# Substitutions in an antibody Fv against a DUF2023 protein

Our target was a bacterial DUF2023 domain-containing protein.

Target sequence: MKVFNHHLYEYEKGLRNLILHTTKSKHQDFMVRRLENKQIAYVIYPVSAKKINIFFGDQNCIEVIKKINKADLKAYTDEEDFILGIMLGYDRLKQCERYLQRKDQKAELKAV

Starting Fv, numbered sequentially along each chain: VH: EVTLKESGPALVKPTQTLTLTCTFSGFSLSTKMGVVGWIRQPPGKALEWLANIYFFNREKYNPSLKNRLTISKDTSKNQVVLTMTNMDPVDTATYYCAREEDEVEEVWGQGTMVTVSS VL: DIQMTQSPSSLSASVGDRVTITCLASEDIYELLAWYQQKPGKAPKLLIYAANKLASGVPSRFSGSGSGTDYTLTISSLQPEDFATYYCQQFFKPPDTFGGGTKVEIK

Modelled complex:
Amino acid sequence: MKVFNHHLYEYEKGLRNLILHTTKSKHQDFMVRRLENKQIAYVIYPVSAKKINIFFGDQNCIEVIKKINKADLKAYTDEEDFILGIMLGYDRLKQCERYLQRKDQKAELKAV
Amino acid sequence: EVTLKESGPALVKPTQTLTLTCTFSGFSLSTKMGVVGWIRQPPGKALEWLANIYFFNREKYNPSLKNRLTISKDTSKNQVVLTMTNMDPVDTATYYCAREEDEVEEVWGQGTMVTVSS
Amino acid sequence: DIQMTQSPSSLSASVGDRVTITCLASEDIYELLAWYQQKPGKAPKLLIYAANKLASGVPSRFSGSGSGTDYTLTISSLQPEDFATYYCQQFFKPPDTFGGGTKVEIK
Repeated sequence: MKVFNHHLYEYEKGLRNLILHTTKSKHQDFMVRRLENKQIAYVIYPVSAKKINIFFGDQNCIEVIKKINKADLKAYTDEEDFILGIMLGYDRLKQCERYLQRKDQKAELKAV
Repeated sequence: EVTLKESGPALVKPTQTLTLTCTFSGFSLSTKMGVVGWIRQPPGKALEWLANIYFFNREKYNPSLKNRLTISKDTSKNQVVLTMTNMDPVDTATYYCAREEDEVEEVWGQGTMVTVSS
Repeated sequence: DIQMTQSPSSLSASVGDRVTITCLASEDIYELLAWYQQKPGKAPKLLIYAANKLASGVPSRFSGSGSGTDYTLTISSLQPEDFATYYCQQFFKPPDTFGGGTKVEIK
């Protein structure tokens, strides 16, 4: 609850455009109520029986997440992973480096 | 300045479907809805929560009544509608709609008494 | 379902008294509790949101406190208009359960 409220504060201050918060399923109804009251866009994916991923923030960022439509972040393609990292506000140059490393690893496996 | 008014039948026969309408004045559901809910109170008894509808059209229902309840909004009429199927005399109560905004702002309608009898 | 046990079910008090009403939740509700006042023939009115936040237009003699499962509504100096029935409601998870109510009467 404390971490969610801090993320929400950061978004409302304009420090972040998209939040990804992994938390217990039992907190879902409270978070949804808070986001709905503030009219902040969101989408929720189950992670396990007792855990969820909630994305919230800019409406266009949320629409991108919905277009990807994958509950398991490990199933994201290299391009989708890059898009997510940029939207989350990670360092752009480090995300480029991460993307190229992932592509290079796949190219090496293919050449074998 | 924001007001809510419940409307619907005062008398319903057992097994019939009840439709209640909450009409908003002083505010538009399309721009600043908050959370809208329905609550009932049998005569002389405690309050019972029935359902909520949210701005993004998420709906929540009392699990003990889930198969009997439907909540929806009609932004063109500035209304929230509750439908309750298979009415029974134990459902006799005053029915309220309420709207929550910004955590500390909440407005209730005056309530409408619904009696279920033959 | 989360059960809300409200006590006392009724009390008698005089104008100027300090009144304390208690709600006990059957499990942790993380301060997600509201207090309502209801007068006969009228709709409930929100007094306290999220355990301790005073609602708009509510006099400062009303206050809420508590955490975990134990919550309290306090009226520091009872006024004639405060004779009513008071309800707590949890909104941590559905159903958004109400307490059984506490009727505050003139002594």

Every structure and every change in binding that follows came from computation, and none from measurement.

## 1. H:E100Q

We began with H:E100Q, in CDR-H3. (H: and L: mark the antibody's heavy and light chains; target residues carry no prefix.) H:Glu100 formed a salt bridge with Arg33 and a hydrogen bond with Asn37.

Predicted affinity fell sharply, so the starting design remained the template, our best design so far. The mutant could not be placed reliably on the target. Glutamine has nearly the shape of glutamate but no charge, which suggested that the salt bridge mattered.

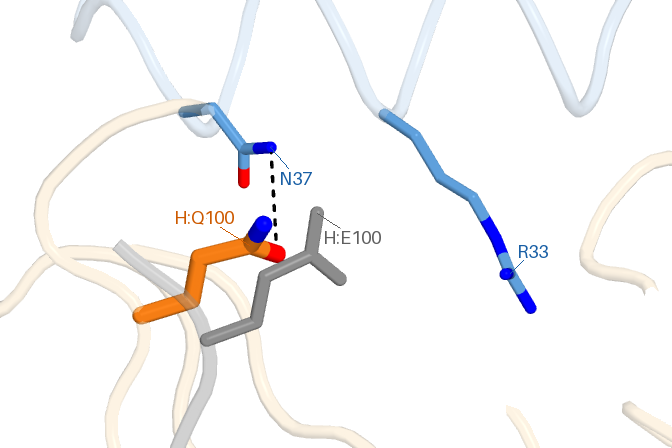
H:E100Q beside Arg33 and Asn37, with the old side chain gray, the new one orange and target residues blue. In every panel, a dashed line is a polar contact in that particular model; the text counts only contacts that most of the models share.

## 2. H:M33L

Next came H:M33L, in CDR-H1, where the methionine only grazed Gln39.

The substitution was predicted to be strongly deleterious, and no trustworthy complex emerged. So faint a contact did not explain the loss; perhaps methionine helped shape the loop.

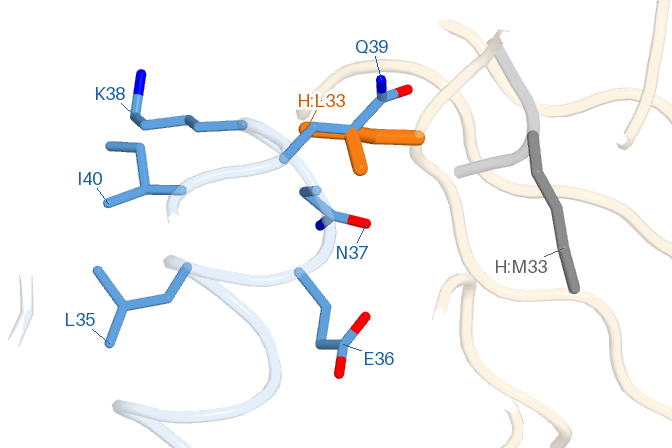
H:M33L overlaid on the template's pose, near target residues Leu35 to Ile40.

## 3. H:Y54N/H:R58L

H:Y54N/H:R58L took us to CDR-H2, where H:Tyr54 lay against Glu36 and H:Arg58 against Val32.

Predicted affinity decreased greatly, and the binding mode became uncertain. Both new side chains were shorter and may have covered the target helix less well, but their effects could not be separated.

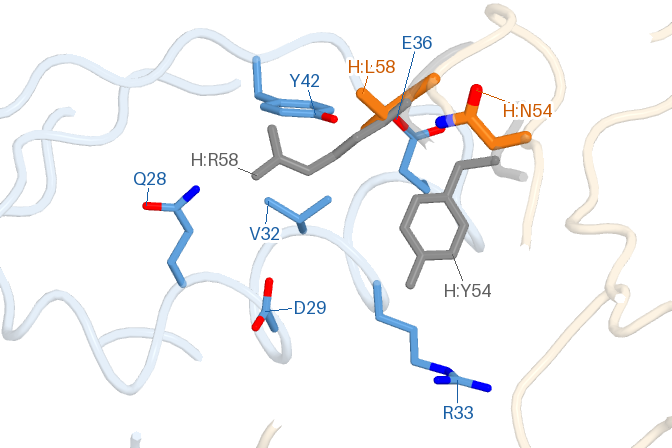
H:Y54N/H:R58L overlaid on the template's pose, near Val32, Glu36 and Tyr42.

## 4. H:Y54D/L:L32V

H:Y54D/L:L32V altered both chains. H:Tyr54 rested on Glu36, while L:Leu32, in CDR-L1, met Phe30.

The result was a large fall in predicted affinity, with no dependable structure to inspect. Aspartate might have repelled Glu36, and valine might have fallen short of Phe30.

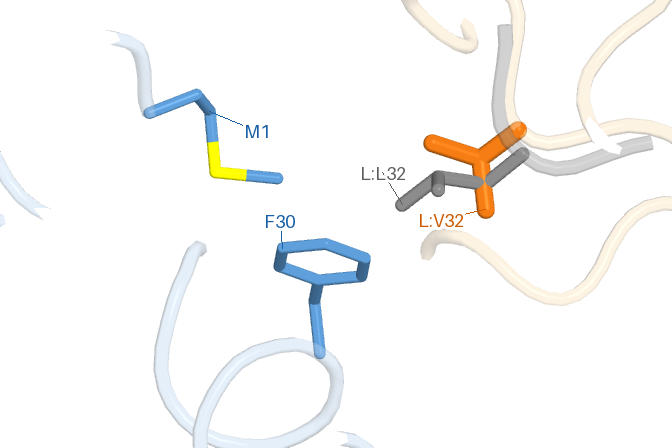
L:L32V overlaid on the template's pose, with Met1 and Phe30.

## 5. H:F56P

H:F56P replaced a CDR-H2 phenylalanine that made a backbone hydrogen bond with Glu36 and nestled among Glu36, Gln39, Ile40, Ala41 and Tyr42.

Predicted affinity fell steeply, and the new contacts could not be established. Proline has neither an aromatic ring nor a backbone NH, so it probably sacrificed packing and may have disturbed the loop's hydrogen bonding.

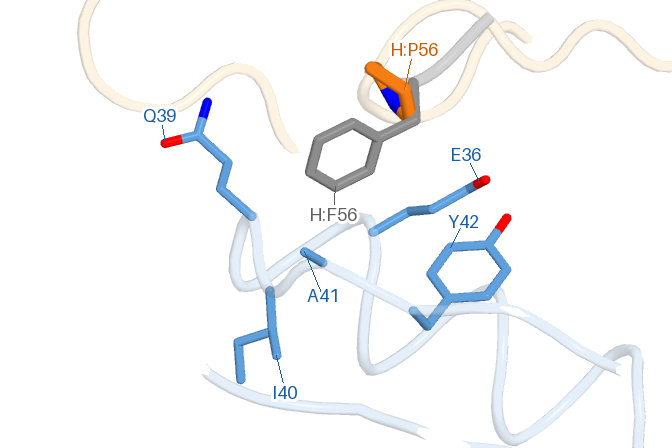
H:F56P with Glu36 and the target stretch from Gln39 to Tyr42.

## 6. L:F92R

In CDR-L3, L:F92R put arginine in place of a ring that leaned on Lys26.

This was predicted to be deleterious. The mutant's position on the target was uncertain, but a positive charge beside a lysine seemed a poor exchange for nonpolar contact.

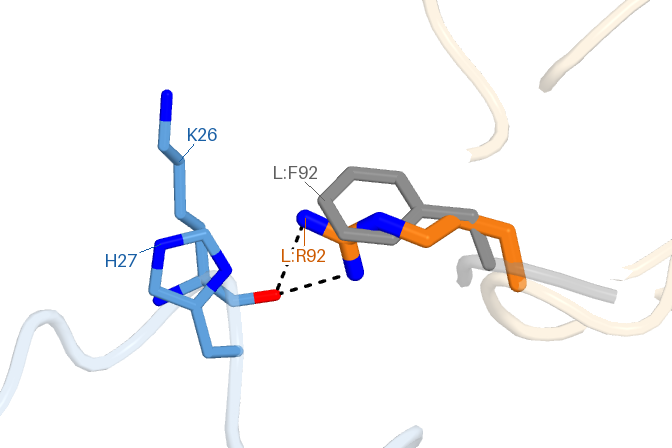
L:F92R beside Lys26 and His27.

## 7. H:R58T/L:F92L

H:R58T/L:F92L revisited the arginine touching Val32 and the phenylalanine touching Lys26.

Together they produced a large decrease in predicted affinity. No convincing arrangement was found. Smaller side chains may have left gaps at either site.

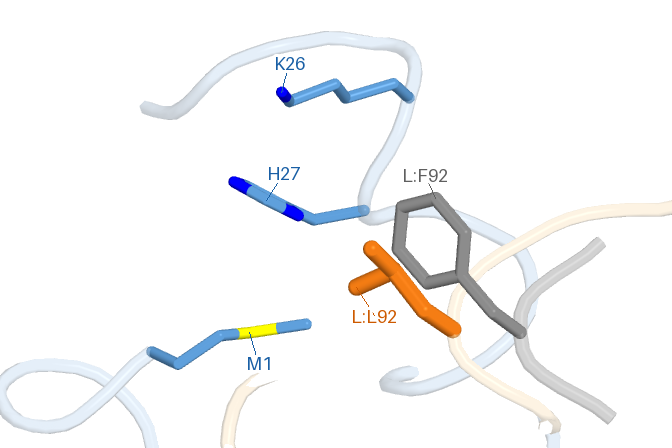
L:F92L with Met1, Lys26 and His27.

## 8. H:E105F

H:E105F exchanged a CDR-H3 glutamate that had no persistent contact with the target.

Predicted affinity rose, and this mutant became the template. H:Phe105 made no lasting contact either, but other residues changed theirs. H:Val35 gained a backbone hydrogen bond with Asn37, H:Glu100 and H:Glu103 settled against Arg33, and L:Lys53 no longer sat near the like charge of Arg34. The effect was presumably indirect, perhaps through the conformation of this very acidic loop.

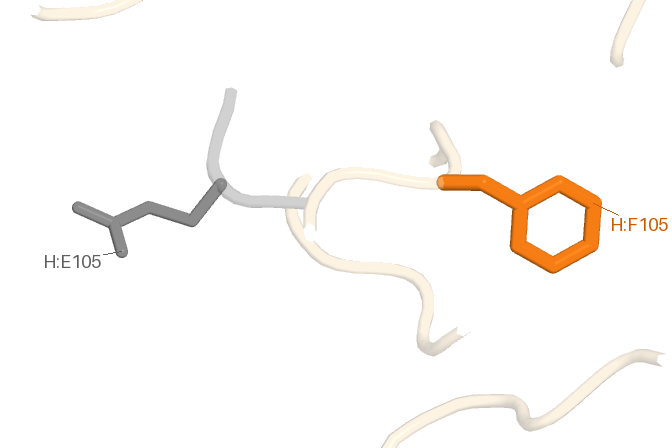
H:E105F with the previous binder overlaid on the new pose and no target residue near enough to draw.

## 9. H:R58Y/L:L32F

H:R58Y/L:L32F introduced aromatic rings on both chains. In the new template, H:Arg58 lay against Tyr42, and L:Leu32 still met Phe30.

The pair was predicted to be highly deleterious and gave no reliable complex. Although both positions faced aromatic partners, either ring may have been too bulky or rigid for the space.

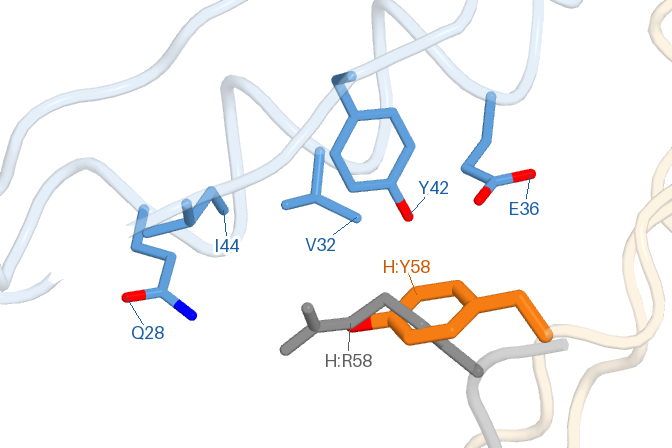
H:R58Y overlaid on the template's pose, near Val32, Tyr42 and Ile44.

## 10. H:E100R

H:E100R reversed the charge of the glutamate that lay against Arg33, formed a salt bridge with it and hydrogen-bonded to Asn37.

Predicted affinity decreased drastically, leaving the geometry unresolved. Repulsion from Arg33 was a likely cause. As with glutamine, the result pointed to a need for negative charge here.

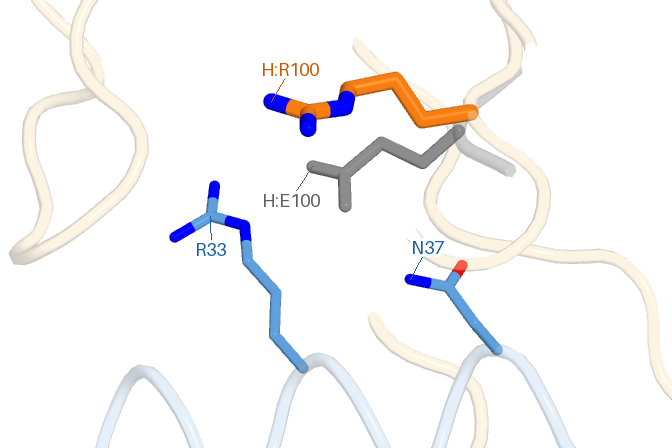
H:E100R overlaid on the template's pose, with Arg33 and Asn37.

## 11. H:Y54L

With H:Y54L, the tyrosine, now touching Val32 as well as Glu36, was changed on its own.

A steep fall in predicted affinity followed. There was no secure model of the new contacts, but hydrophobicity alone was apparently insufficient. The tyrosine's flat ring, reach or hydroxyl may have been needed.

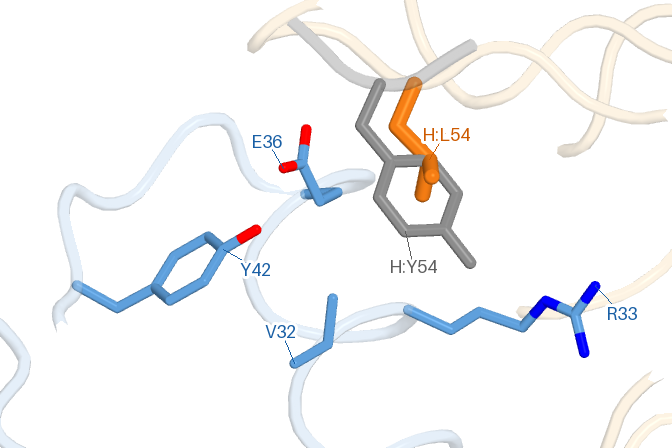
H:Y54L among Val32, Arg33, Glu36 and Tyr42.

## 12. H:F55R

Next door, H:F55R replaced a phenylalanine that rested on Gln39 and made a backbone hydrogen bond with Glu36.

Predicted affinity decreased. Arginine kept both interactions, but the neighbouring H:Phe56 lost touch with Gln39. The ring of H:Phe55 may therefore have helped seat its neighbour.

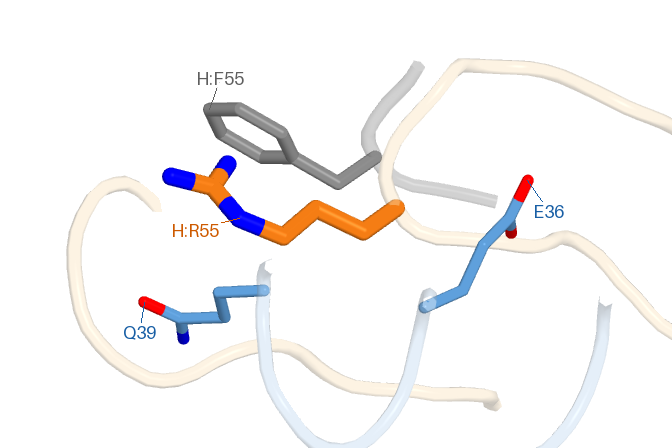
H:F55R beside Glu36 and Gln39.

## 13. H:G34K/H:E100D

H:G34K/H:E100D enlarged a CDR-H1 glycine that brushed Glu36, Asn37 and Gln39, and shortened the glutamate that engaged Arg33 and Asn37.

The combination was predicted to be severely deleterious, and its placement was doubtful. Lysine may have crowded the interface, or aspartate may have lacked reach. We could not tell whether aspartate alone would have been tolerated.

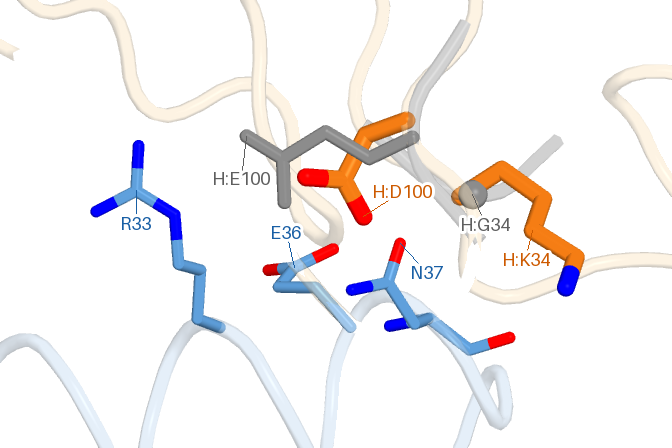
H:G34K/H:E100D overlaid on the template's pose, with Arg33, Glu36 and Asn37.

## 14. H:F56L

H:F56L returned to the ring lying across Glu36 and the stretch from Gln39 to Tyr42.

Predicted affinity fell a long way. Leucine retained the backbone hydrogen bond and the packing with Glu36, but lost Gln39, Ile40, Ala41 and Tyr42. Taken with the proline mutant, this argued that the ring's broad surface was what counted.

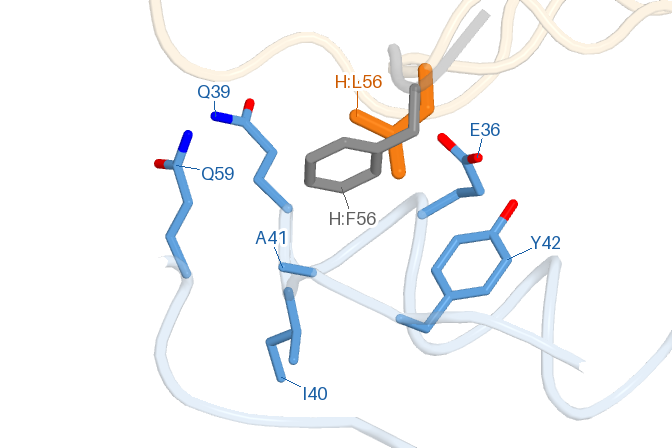
H:F56L with Glu36, Gln39, Ile40, Ala41 and Tyr42.

## 15. H:Y54H/H:F55T

H:Y54H/H:F55T changed adjacent aromatics. H:Tyr54 covered Val32 and Glu36, while H:Phe55 touched Gln39 and shared a backbone hydrogen bond with Glu36.

Here the decrease in predicted affinity was large, and no clear binding mode remained. Each position had already been sensitive on its own, so either smaller side chain could have contributed.

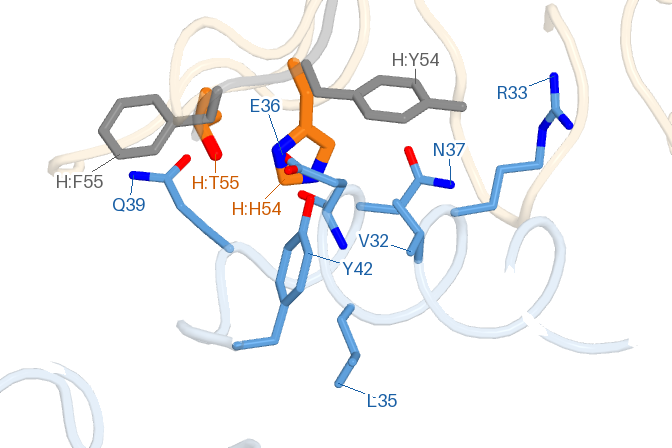
H:Y54H/H:F55T overlaid on the template's pose, near Val32, Glu36 and Gln39.

## 16. L:K93S

L:K93S shortened a CDR-L3 lysine that lay against Asp29.

The substitution was predicted to be beneficial and joined H:E105F in the template. Serine hydrogen-bonded to Asp29, and H:Glu100 gained packing against Asn37, although the hydrogen bonds of H:Val35 with Asn37 and L:Tyr30 with Lys26 were lost. Despite its charge, the lysine had shown no salt bridge with Asp29, so a short hydroxyl group may have suited the spacing better.

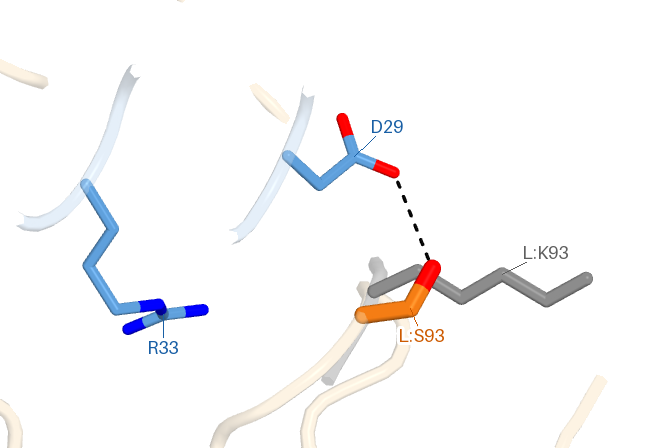
L:K93S beside Asp29 and Arg33.

## 17. L:F91Y/L:P94L

L:F91Y/L:P94L stayed in the same loop. L:Phe91 had packing and a backbone hydrogen bond with Arg33, and L:Pro94 touched Asp29.

Predicted affinity increased, and both substitutions entered the template. L:Tyr91 only skimmed Arg33, whereas L:Leu94 stayed against Asp29 and added a backbone hydrogen bond to it. H:Val35 now met Glu36 and Asn37, and H:Glu103 gained a backbone hydrogen bond with Arg33. In exchange, H:Thr31 and H:Met33 lost their backbone hydrogen bonds with Gln39, and H:Lys60 its salt bridge with Asp29. Replacing proline freed a backbone NH, a plausible advantage, but neither substitution was tried alone.

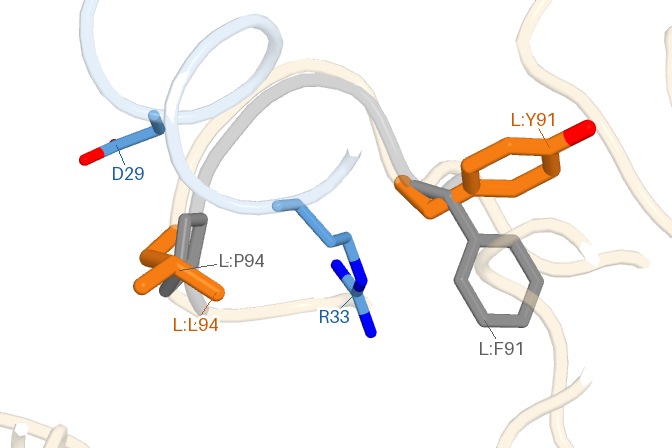
L:F91Y/L:P94L with Asp29 and Arg33.

## 18. H:F55L/H:R58K

H:F55L/H:R58K kept the hydrophobicity of one position and the charge of the other. H:Phe55 contacted Glu36 and Gln39, while H:Arg58 lay against Tyr42 and hydrogen-bonded to it.

Predicted affinity fell, and the template was retained. The antibody shifted on the target: H:Leu55 met Lys13 and Leu15, with a hydrogen bond between its backbone and that of Lys13, and H:Lys58 bonded to the backbone of Tyr11. H:Val35 and H:Glu103 lost their packing against Asn37. The original side chains, singly or together, probably helped hold CDR-H2 in place.

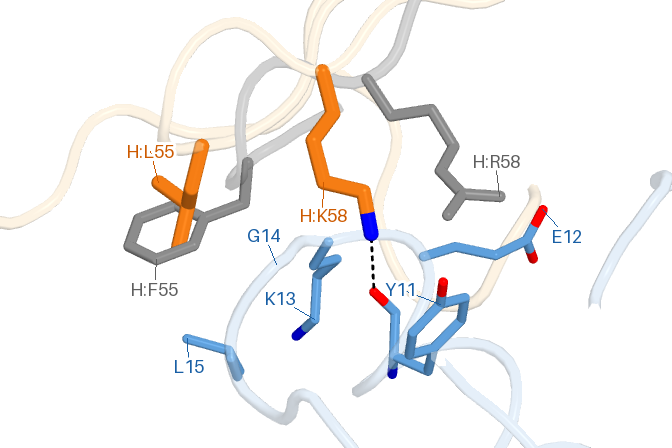
H:F55L/H:R58K near target residues Tyr11 to Leu15, with the template overlaid on the new pose.

## The final design and what the predictions favored

The best design carried H:E105F/L:F91Y/L:K93S/L:P94L. Its predicted affinity was far above that of the start, and its interface was modelled with confidence.

Final sequence: VH: EVTLKESGPALVKPTQTLTLTCTFSGFSLSTKMGVVGWIRQPPGKALEWLANIYFFNREKYNPSLKNRLTISKDTSKNQVVLTMTNMDPVDTATYYCAREEDEVFEVWGQGTMVTVSS VL: DIQMTQSPSSLSASVGDRVTITCLASEDIYELLAWYQQKPGKAPKLLIYAANKLASGVPSRFSGSGSGTDYTLTISSLQPEDFATYYCQQYFSLPDTFGGGTKVEIK

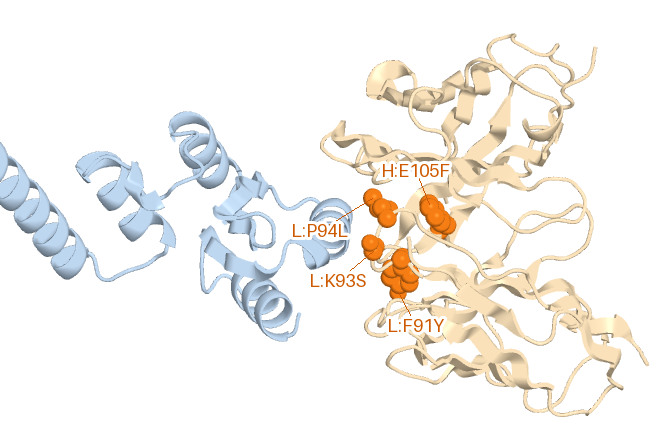
The final complex, with the target pale blue, the binder pale orange and side chains that differ from the start as orange spheres.

So what did this target want? The predictions favored acidic side chains facing the arginines of its helix: H:Glu100 and L:Asp96 at Arg33, and H:Glu103 at Arg34, though only H:Glu100 was varied. They also favored aromatic rings at H:Tyr54, H:Phe55 and H:Phe56, covering Val32, Glu36 and Gln39 to Tyr42.

Around that core, H:Arg58 bonded to Tyr42 and L:Leu32 met Phe30, although neither was changed alone. L:Phe92 supplied a ring against Met1, His27 and Phe30. Near Asp29, the predictions preferred a small polar L:Ser93, and L:Leu94 in company with L:Tyr91. Away from direct contact, they preferred H:Phe105 to glutamate.

They argued against neutralizing or reversing the charge of H:Glu100, giving up the CDR-H2 rings, putting arginine in place of L:Phe92, and exchanging H:Met33 for leucine, however peripheral that methionine looked.